# Pairing a minibinder with the first strand of an HlyB domain protein

A tryptophan, three places along from an arginine, stands out on the first strand of this target, a haemolysin activator HlyB C-terminal domain-containing protein from candidate phyla bacteria. The sequence shown may be just one domain of it.

Target: MTTASRFAWLGQFQWVQRLPLLDTQLIFRSDLQLSANPLLVLEQVAVGGRYSVRGYRENTLVRDNAFLTSLEARVPLVRASRWADYLELAPFVDYGRGWQTSQPTPDVLDIASVGIGLRWAATVRVPFPVRPQLEVYWGVPLRNLKTPGGNLQDMGLHLQFILAAF

Starting binder, 83 residues: GIFMKIKVKEDYVLIENLILDDDGNIYDVYIEVKKGEIKIVFLENGNYIRTKFSKDGNSLDILIKYKDSSFTFTFTKLEEYHN

Predicted complex (target, then binder):
């Protein structure tokens, strides 16, 4: 039960730059969460996983404070056809660092990965317009933490399918 | 000669012939103000800045569009406790 003054803040930054080469889009993102006090586990930041450092298991690091950053390019392979609104190749680099407030320094503070993704969407009428979207990202850890037991998360794959209706 | 003009309308302000930099460049600037949102547009090129404060007062969004770049800053207060 928390009874003391606490502050926790999240700053998010994104820079999107269009390049003439193949109409490539560069996307740089950074998130910074700072907390003046130790947080409950539910309030802490997970570093590792689909939305932070791809190629690592979800919740690889769980910390009071975190700095996450990512650089990703999206290179269109197909545009505006009957089969795809887009099909994009997305190489990326992810980095995350997590630390605790007023607690002993953990053994592992940061992780990083490189990888590549494939992004697809289309618009289909059946009978209403729907837009299926598929994203597959494969990330390779740059920092080994432990030899995995051979499960699928140890392959660094992240899959997302979204179906939107209009 | 060149002089600045300011036109004030109900929903926006238009500033013509504004000089903002040391190069002496002249801009026409459109400013739109709504509850919790300010948008400033440079009419020559469509570059703009938009600031939006959330209805609950917990977040501030700043969007800057400059040529082929866009920048988004979001600052969110996650928790606040009182004695």
């Amino acid at each position: 039960m928390t009874t003391a003054s606490r502050f926790a803040w999240l700053g998010q930054f994104q820079w999107v730059q269009r390049l003439p080469l193949l109409d490539t889009q560069l996307i740089f993102r950074s998130d910074l969460q700072l907390s003046a006090n130790p947080l409950l586990v539910l309030e802490q930041v997970a570093v590792g996983g689909r939305y932070s450092v791809r190629g690592y298991r979800e919740n690889t690091l769980v910390r009071d404070n975190a700095f996450l950053t990512s650089l990703e390019a999206r290179v269109p392979l197909v545009r505006a056809s009957r089969w795809a609104d887009y099909l994009e190749l997305a190489p990326f680099v992810d980095y995350g660092r997590g630390w605790q407030t007023s607690q002993p320094t953990p053994d592992v503070l940061d992780i990083a990965s490189v990888g590549i993704g494939l992004r697809w969407a289309a618009t289909v009428r059946v009978p209403f317009p729907v837009r299926p979207q598929l994203e597959v990202y494969w990330g390779v850890p740059l920092r080994n933490l432990k030899t995995p037991g051979g499960n699928l998360q140890d392959m660094g794959l992240h899959l997302q399918f979204i179906l939107a209706a209009f | 000669g060149i002089f600045m003009k300011i036109k004030v309308k109900e929903d926006y302000v238009l500033i013509e012939n504004l000089i903002l930099d040391d190069d002496g460049n002249i801009y026409d600037v459109y400013i739109e103000v709504k509850k919790g949102e300010i948008k400033i547009v440079f009419l020559e090129n469509g570059n703009y800045i938009r600031t939006k404060f959330s209805k609950d007062g917990n977040s501030l969004d700043i969007l800057i569009k400059y040529k082929d770049s866009s920048f988004t800053f979001t600052f969110t207060k996650l928790e606040e406790y009182h004695n």

All structures and changes in binding here come from a computer model's assessment of predicted interfaces, and none is measured.

The binder's seventh strand pairs with the target's first through backbone hydrogen bonds. Binder Asp68 meets target Arg18 at one end, and binder Tyr81 lies near target Thr2 at the other. Each step makes several swaps in the working design, the best binder so far.

## Around the target's Arg6 and Trp9

What does p.Val8Glu/p.Phe42Pro/p.Lys77Trp do to the starting binder? It is expected to enhance affinity greatly, and the variant becomes the working design. On the pairing strand, Lys77 rests against target Trp9 alone, whereas Trp77 also reaches target Arg6. A broad indole ring suits both aromatic and arginine neighbours. Glu8, on the binder's first strand, adds a salt bridge to that arginine, and binder Gly57 and Asn58 now hydrogen-bond to it. Binder Phe75 picks up target Trp9 as Leu78 lets go of it. Pro42 makes no lasting contact, and no single swap can take the credit.

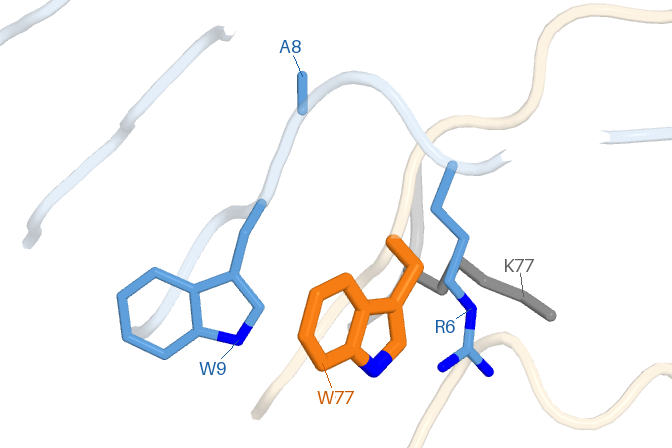
The p.Lys77Trp swap beside target Arg6, Ala8 and Trp9, with the old side chain gray, the new one orange and target residues blue. Only one of the repeated predictions is pictured each time, with dashes for its possible hydrogen bonds; a bond that most other predictions lack is treated as absent in the text.

How does p.Thr72Ile/p.Trp77Glu/p.Glu79Asp fare along the pairing strand? Predicted affinity falls sharply, so the step is discarded. Ile72 keeps the backbone bond to target Gln14, but Glu77 only grazes the target, and the shorter Asp79 leaves target Ala4 and Arg6. The bonds from binder Glu8, Gly57 and Asn58 to that arginine also vanish. Extra acids evidently do not replace the lost packing.

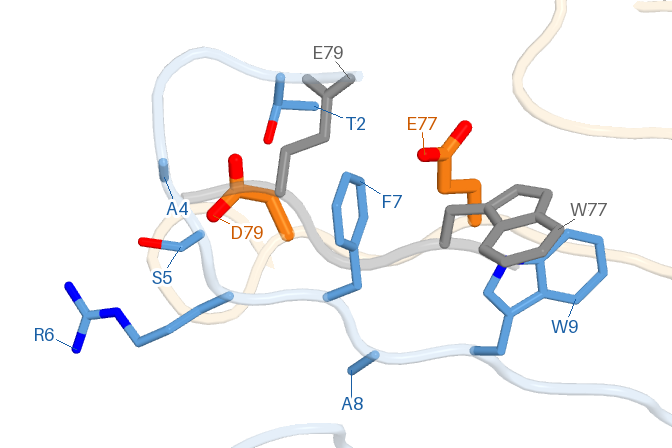
The p.Trp77Glu/p.Glu79Asp swaps with target Ala4, Arg6 and Trp9.

What about the neighbouring positions, with p.Leu78Gln/p.Glu80Lys? This pair is expected to reduce affinity and is not kept. Gln78 preserves leucine's backbone bonds but no longer packs against target Phe7. Lys80 gives up that ring too, along with a backbone bond to target Ser5, and turns toward target Ala8, Leu39 and Glu43. Leaving the phenylalanine less covered may be the cost.

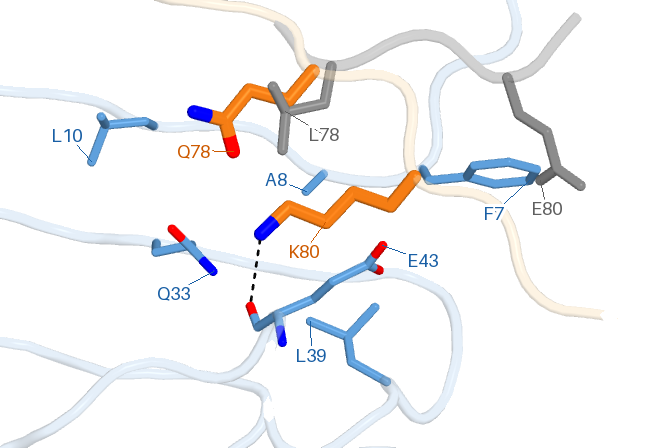
The p.Leu78Gln/p.Glu80Lys swaps near target Phe7, Ala8, Leu39 and Glu43, with the old binder overlaid on the new pose.

Where does p.Glu8Pro/p.Pro42Lys/p.Trp77Lys lead? To a large expected reduction in affinity, leaving the working design unchanged. Lys77 touches target Phe7 and Trp9 but misses Arg6, and Pro8 cannot form the salt bridge. Binder Gly57, Asn58 and Phe75 lose their partners as well, while position 42 still has none. Lysine's positive charge is probably a poor match for the nearby arginine.

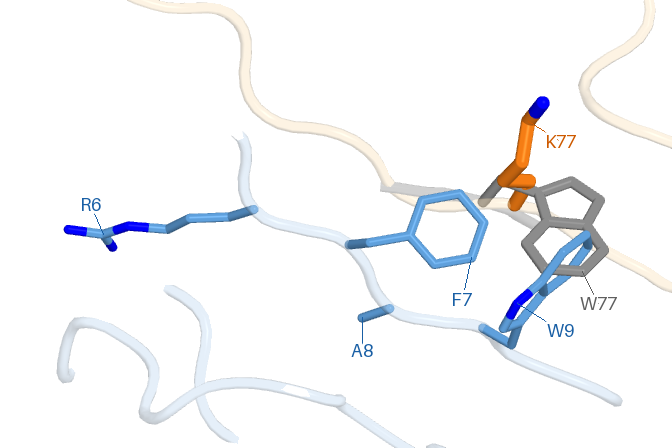
The p.Trp77Lys swap with target Arg6, Phe7 and Trp9.

What follows from p.Glu8Asp/p.Leu78Ile/p.Tyr81Arg? The model expects reduced affinity, and the swaps are dropped. Asp8 keeps the charge but loses the bridge to target Arg6, perhaps for lack of reach. Ile78 loses both packing and backbone bonding to target Phe7. Arg81 leaves the tyrosine's place against target Thr2 and Ala4, and binder His82 releases target Thr3 and Ser5, suggesting a frayed strand end.

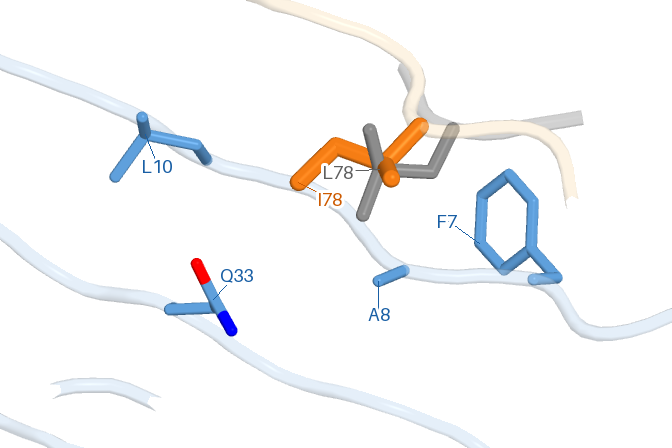
The p.Leu78Ile swap beside target Phe7 and Ala8.

And p.Glu8Ala/p.Glu32Pro/p.Pro42Lys/p.Trp77Lys? Affinity is expected to drop steeply, so the working design stands. Positions 32 and 42 have no lasting target contact before or after. With Ala8 and Lys77, target Arg6 again loses its salt bridge, its aromatic cover and its bonds from binder Gly57 and Asn58. The repeat points to this cluster, although both variants also carry Lys42.

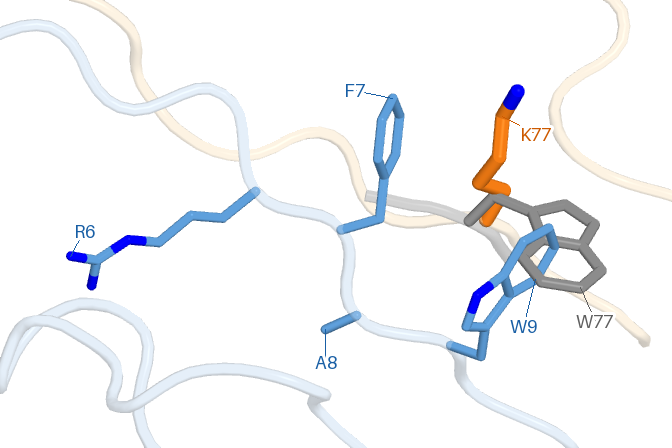
The p.Trp77Lys swap among target Arg6, Phe7, Ala8 and Trp9.

How do the modest substitutions p.Phe75Leu/p.Leu78Ile/p.Glu79Asp compare? They are expected to reduce affinity substantially and are set aside. Leu75 merely brushes target Trp9, where phenylalanine packs against it, and Ile78 no longer covers target Phe7. Asp79 trades its packing for a salt bridge with target Arg6, which apparently cannot offset the thinner cover on the aromatic rings.

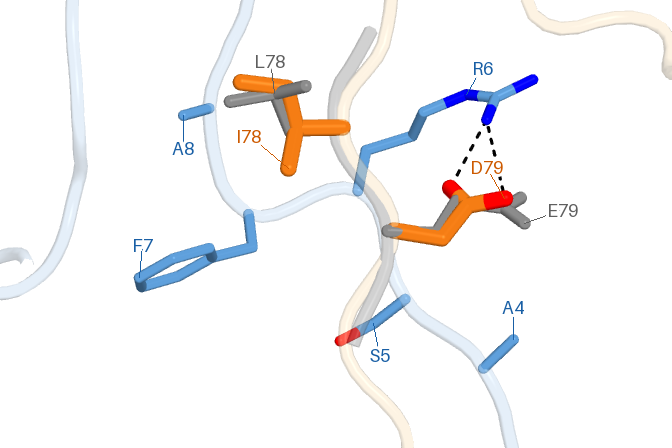
The p.Leu78Ile/p.Glu79Asp swaps with target Arg6, Phe7 and Ala8.

## Along the paired strands

What happens with p.Lys9Tyr/p.Thr74Ile? An enhancement in affinity is expected, and both swaps join the working design. Binder position 9, in a loop, has no steady target contact either way. Ile74 makes the same backbone bond to target Gln12 as threonine. Isoleucine suits a strand, but the contacts do not explain the gain.

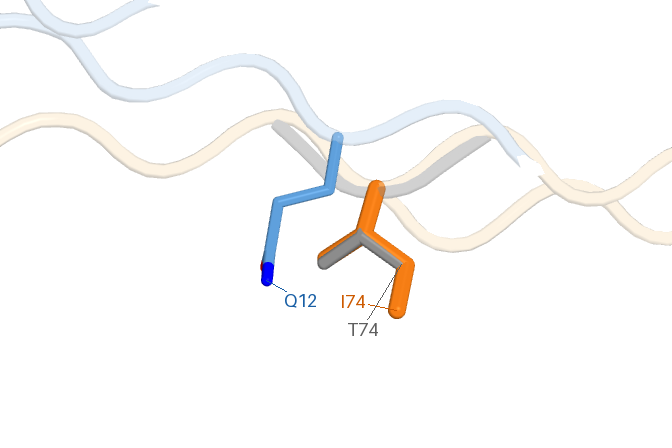
The p.Thr74Ile swap opposite target Gln12.

What comes of p.Glu8Tyr/p.Phe73Trp/p.Leu78Phe/p.Glu80Pro? Predicted affinity is essentially unchanged, and the variant is not adopted. Tyr8 forfeits the salt bridge, while Trp73 still packs on target Phe13. Phe78 loses target Phe7, and Pro80 loses the backbone bond to target Ser5 but nestles against target Arg6, Phe7, Ala8 and Leu39. Binder Tyr81 moves to target Leu40 and Glu43. The new contacts may balance the losses, so the bridge seems dispensable in this setting.

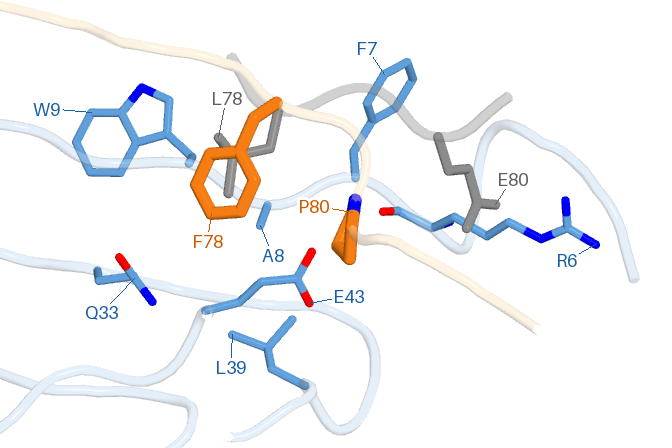
The p.Leu78Phe/p.Glu80Pro swaps near target Arg6, Phe7, Ala8 and Leu39, with the old binder overlaid on the new pose.

What is the effect of p.Ile74Gln/p.Leu78Ile/p.Glu79Phe/p.Tyr81Ser? A large reduction in affinity is expected, and the step is rejected. The model cannot place this binder reliably, so its contacts are unknown. In the working design these positions meet target Gln12 and much of the stretch from Thr2 to Ala8. Changing them together may loosen too much of the strand.

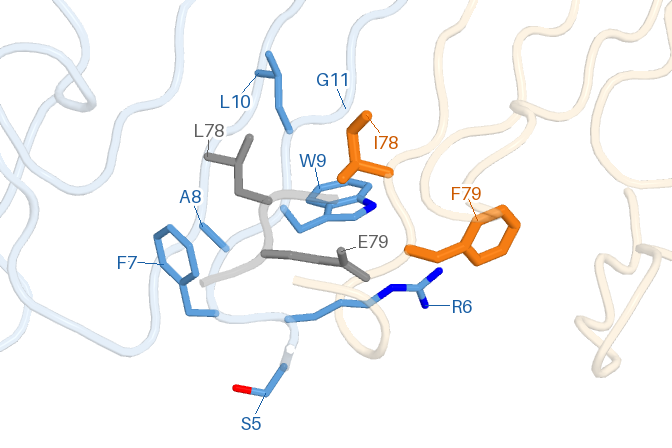
The p.Leu78Ile/p.Glu79Phe swaps beside target Ser5 to Gly11, with the variant placed on the working design's pose.

How does the binder respond to p.Asp68Met/p.Ser69Gly/p.Tyr81Arg, at both ends of the strand? Its expected affinity is much reduced, and nothing carries forward. No trustworthy pose emerges. The swaps replace Asp68 against target Arg18, Ser69 bonded to target Gln17, and Tyr81 against target Thr2 and Ala4. Glycine has no hydroxyl and adds flexibility, so both ends may be less secure.

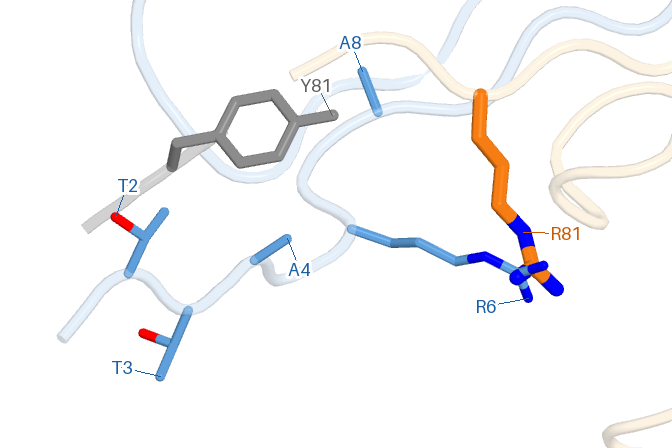
The p.Tyr81Arg swap near target Thr2 and Ala4, with the variant placed on the working design's pose.

What does p.Glu8Gln/p.Phe71Tyr/p.Thr72Asp/p.Glu79Lys bring? It too is expected to reduce affinity heavily and is discarded, with the binder's position uncertain. Before the swaps, Phe71 packs on target Phe13 and Trp15, and Thr72 pairs with target Gln14. Aspartate is a poor strand former, and the changes at 8 and 79 make the surroundings of target Arg6 more positive. Either could contribute.

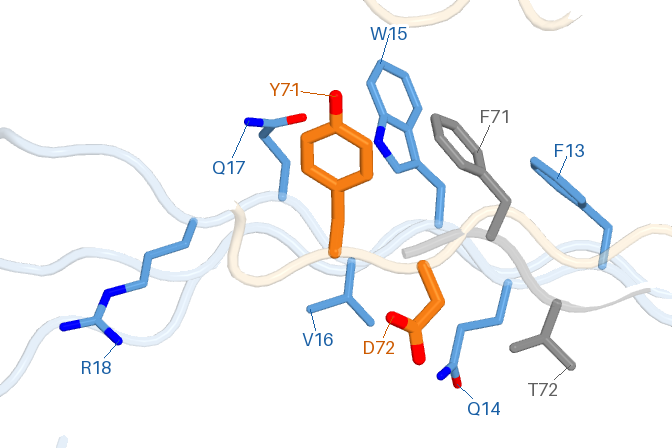
The p.Phe71Tyr/p.Thr72Asp swaps near target Phe13, Gln14 and Trp15, with the variant placed on the working design's pose.

Where does p.Ser70Val/p.Phe73Tyr/p.Glu79Phe leave things? Affinity is expected to decline, so the working design stays. Each new residue keeps its predecessor's partners: Val70 with target Val16, Tyr73 with target Phe13, and Phe79 with target Ala4, Ser5 and Arg6. Only binder Asn58's hydrogen bond to that arginine goes missing, which leaves the result largely unexplained.

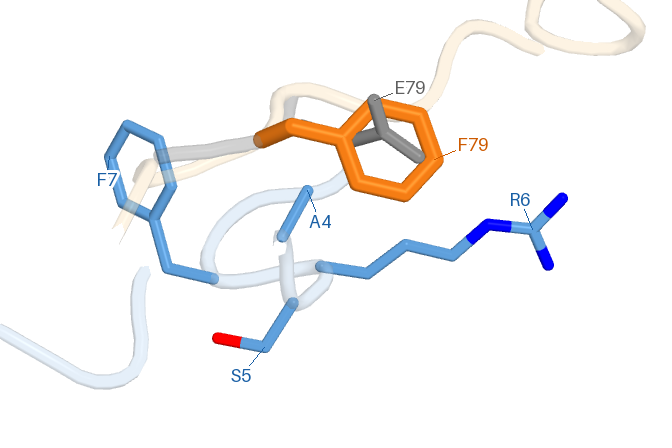
The p.Glu79Phe swap against target Ala4, Ser5 and Arg6.

What do the larger side chains of p.Ser70Arg/p.Tyr81Trp do? They are expected to reduce affinity severely and are not retained. The binder takes a different pose. Position 70 exchanges its backbone bond to target Val16 for packing on target Phe166, and Trp81 leaves the start of the target chain to skim target Arg57. The added bulk may disfavour the original pairing.

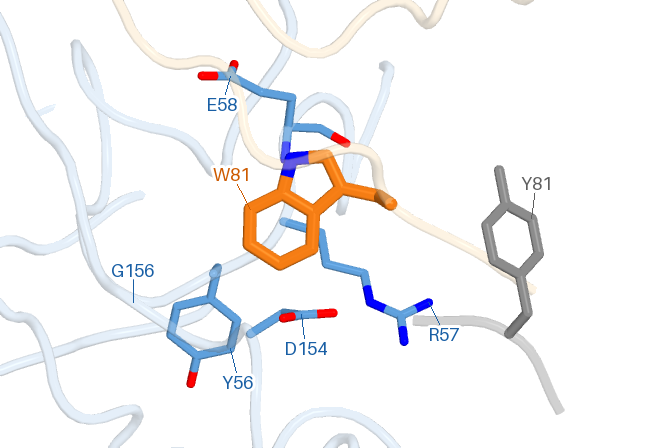
The p.Tyr81Trp swap near target Tyr56, Arg57 and Glu58, with the old binder overlaid on the new pose.

## The supporting strands and the Arg18 end

What about p.Asn17Leu/p.Ile38Glu/p.Glu44Pro/p.Phe53Leu, on the binder's second, fourth and fifth strands? The set is expected to enhance affinity and is taken into the working design. None of these positions holds a steady target contact before or after. An effect on the binder's own fold is possible, but the contacts offer no explanation.

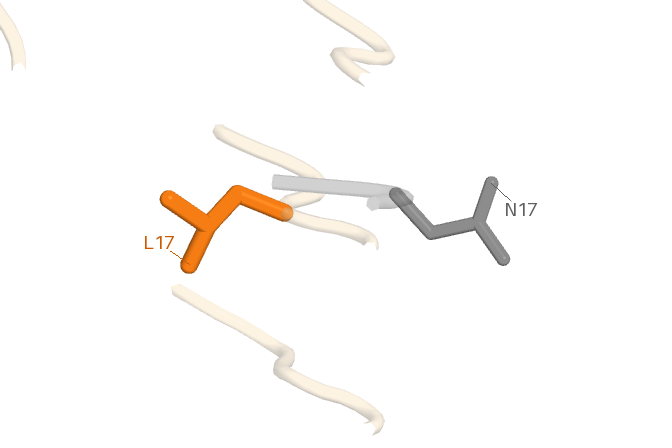
The p.Asn17Leu swap, with no target residue near enough to draw.

What results from p.Asp68Glu/p.Ser69Asn/p.Trp77Glu? Expected affinity is far lower, and the swaps are left out. Glu68 keeps the backbone bond to target Arg18 but not the packing. Asn69 shifts its hydrogen bond from target Gln17 to Trp15 and packs on both. Glu77 touches only target Phe7, abandoning Arg6, Ala8 and Trp9, while binder Glu8 loses its bridge and Leu78 loses Phe7. As in the other steps that remove Trp77, the disruption spreads beyond that position.

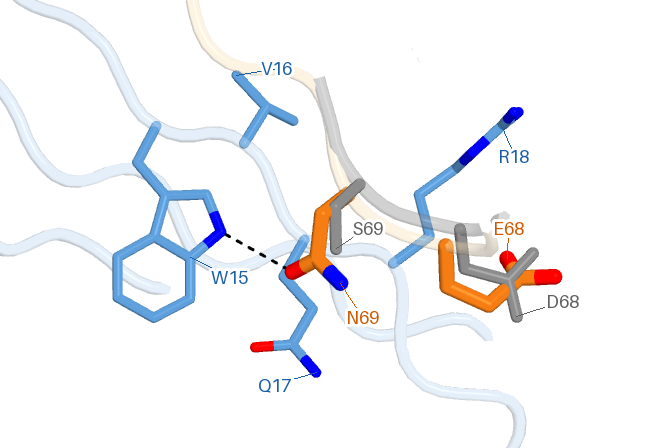
The p.Asp68Glu/p.Ser69Asn swaps beside target Trp15, Gln17 and Arg18.

## What this target wants

The best design combines p.Val8Glu/p.Phe42Pro/p.Lys77Trp, p.Lys9Tyr/p.Thr74Ile and p.Asn17Leu/p.Ile38Glu/p.Glu44Pro/p.Phe53Leu. It has a confidently modelled interface and is expected to bind far more tightly than the start.

Final binder: GIFMKIKEYEDYVLIELLILDDDGNIYDVYIEVKKGEEKIVPLPNGNYIRTKLSKDGNSLDILIKYKDSSFTFIFTWLEEYHN

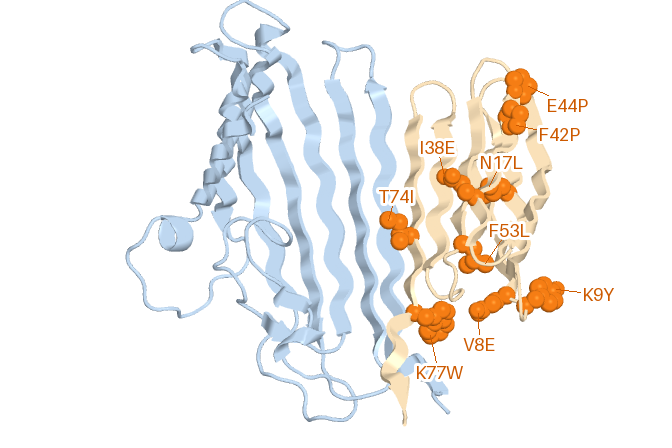
The final complex, with the target pale blue, the binder pale orange and side chains that differ from the start as orange spheres.

The predictions favor continuous backbone pairing from binder Asp68 to His82, with aromatic side chains meeting the target's rings: Phe71 and Phe73 at target Phe13 and Trp15, and Phe75 and Trp77 at target Trp9. Trp77 also covers target Arg6, which is further held by binder Glu8, Gly57 and Asn58, though the salt bridge appears negotiable. The preferred design has leucine at 78 against target Phe7, glutamates at 79 and 80, tyrosine at 81, isoleucine at 74, and small polar residues at 68 to 70.

The predictions disfavor lysine or glutamate at 77, isoleucine at 78, aspartate at 79, and arginine at 70 or 81. Each was tried only alongside other swaps, so these warnings rest on combinations.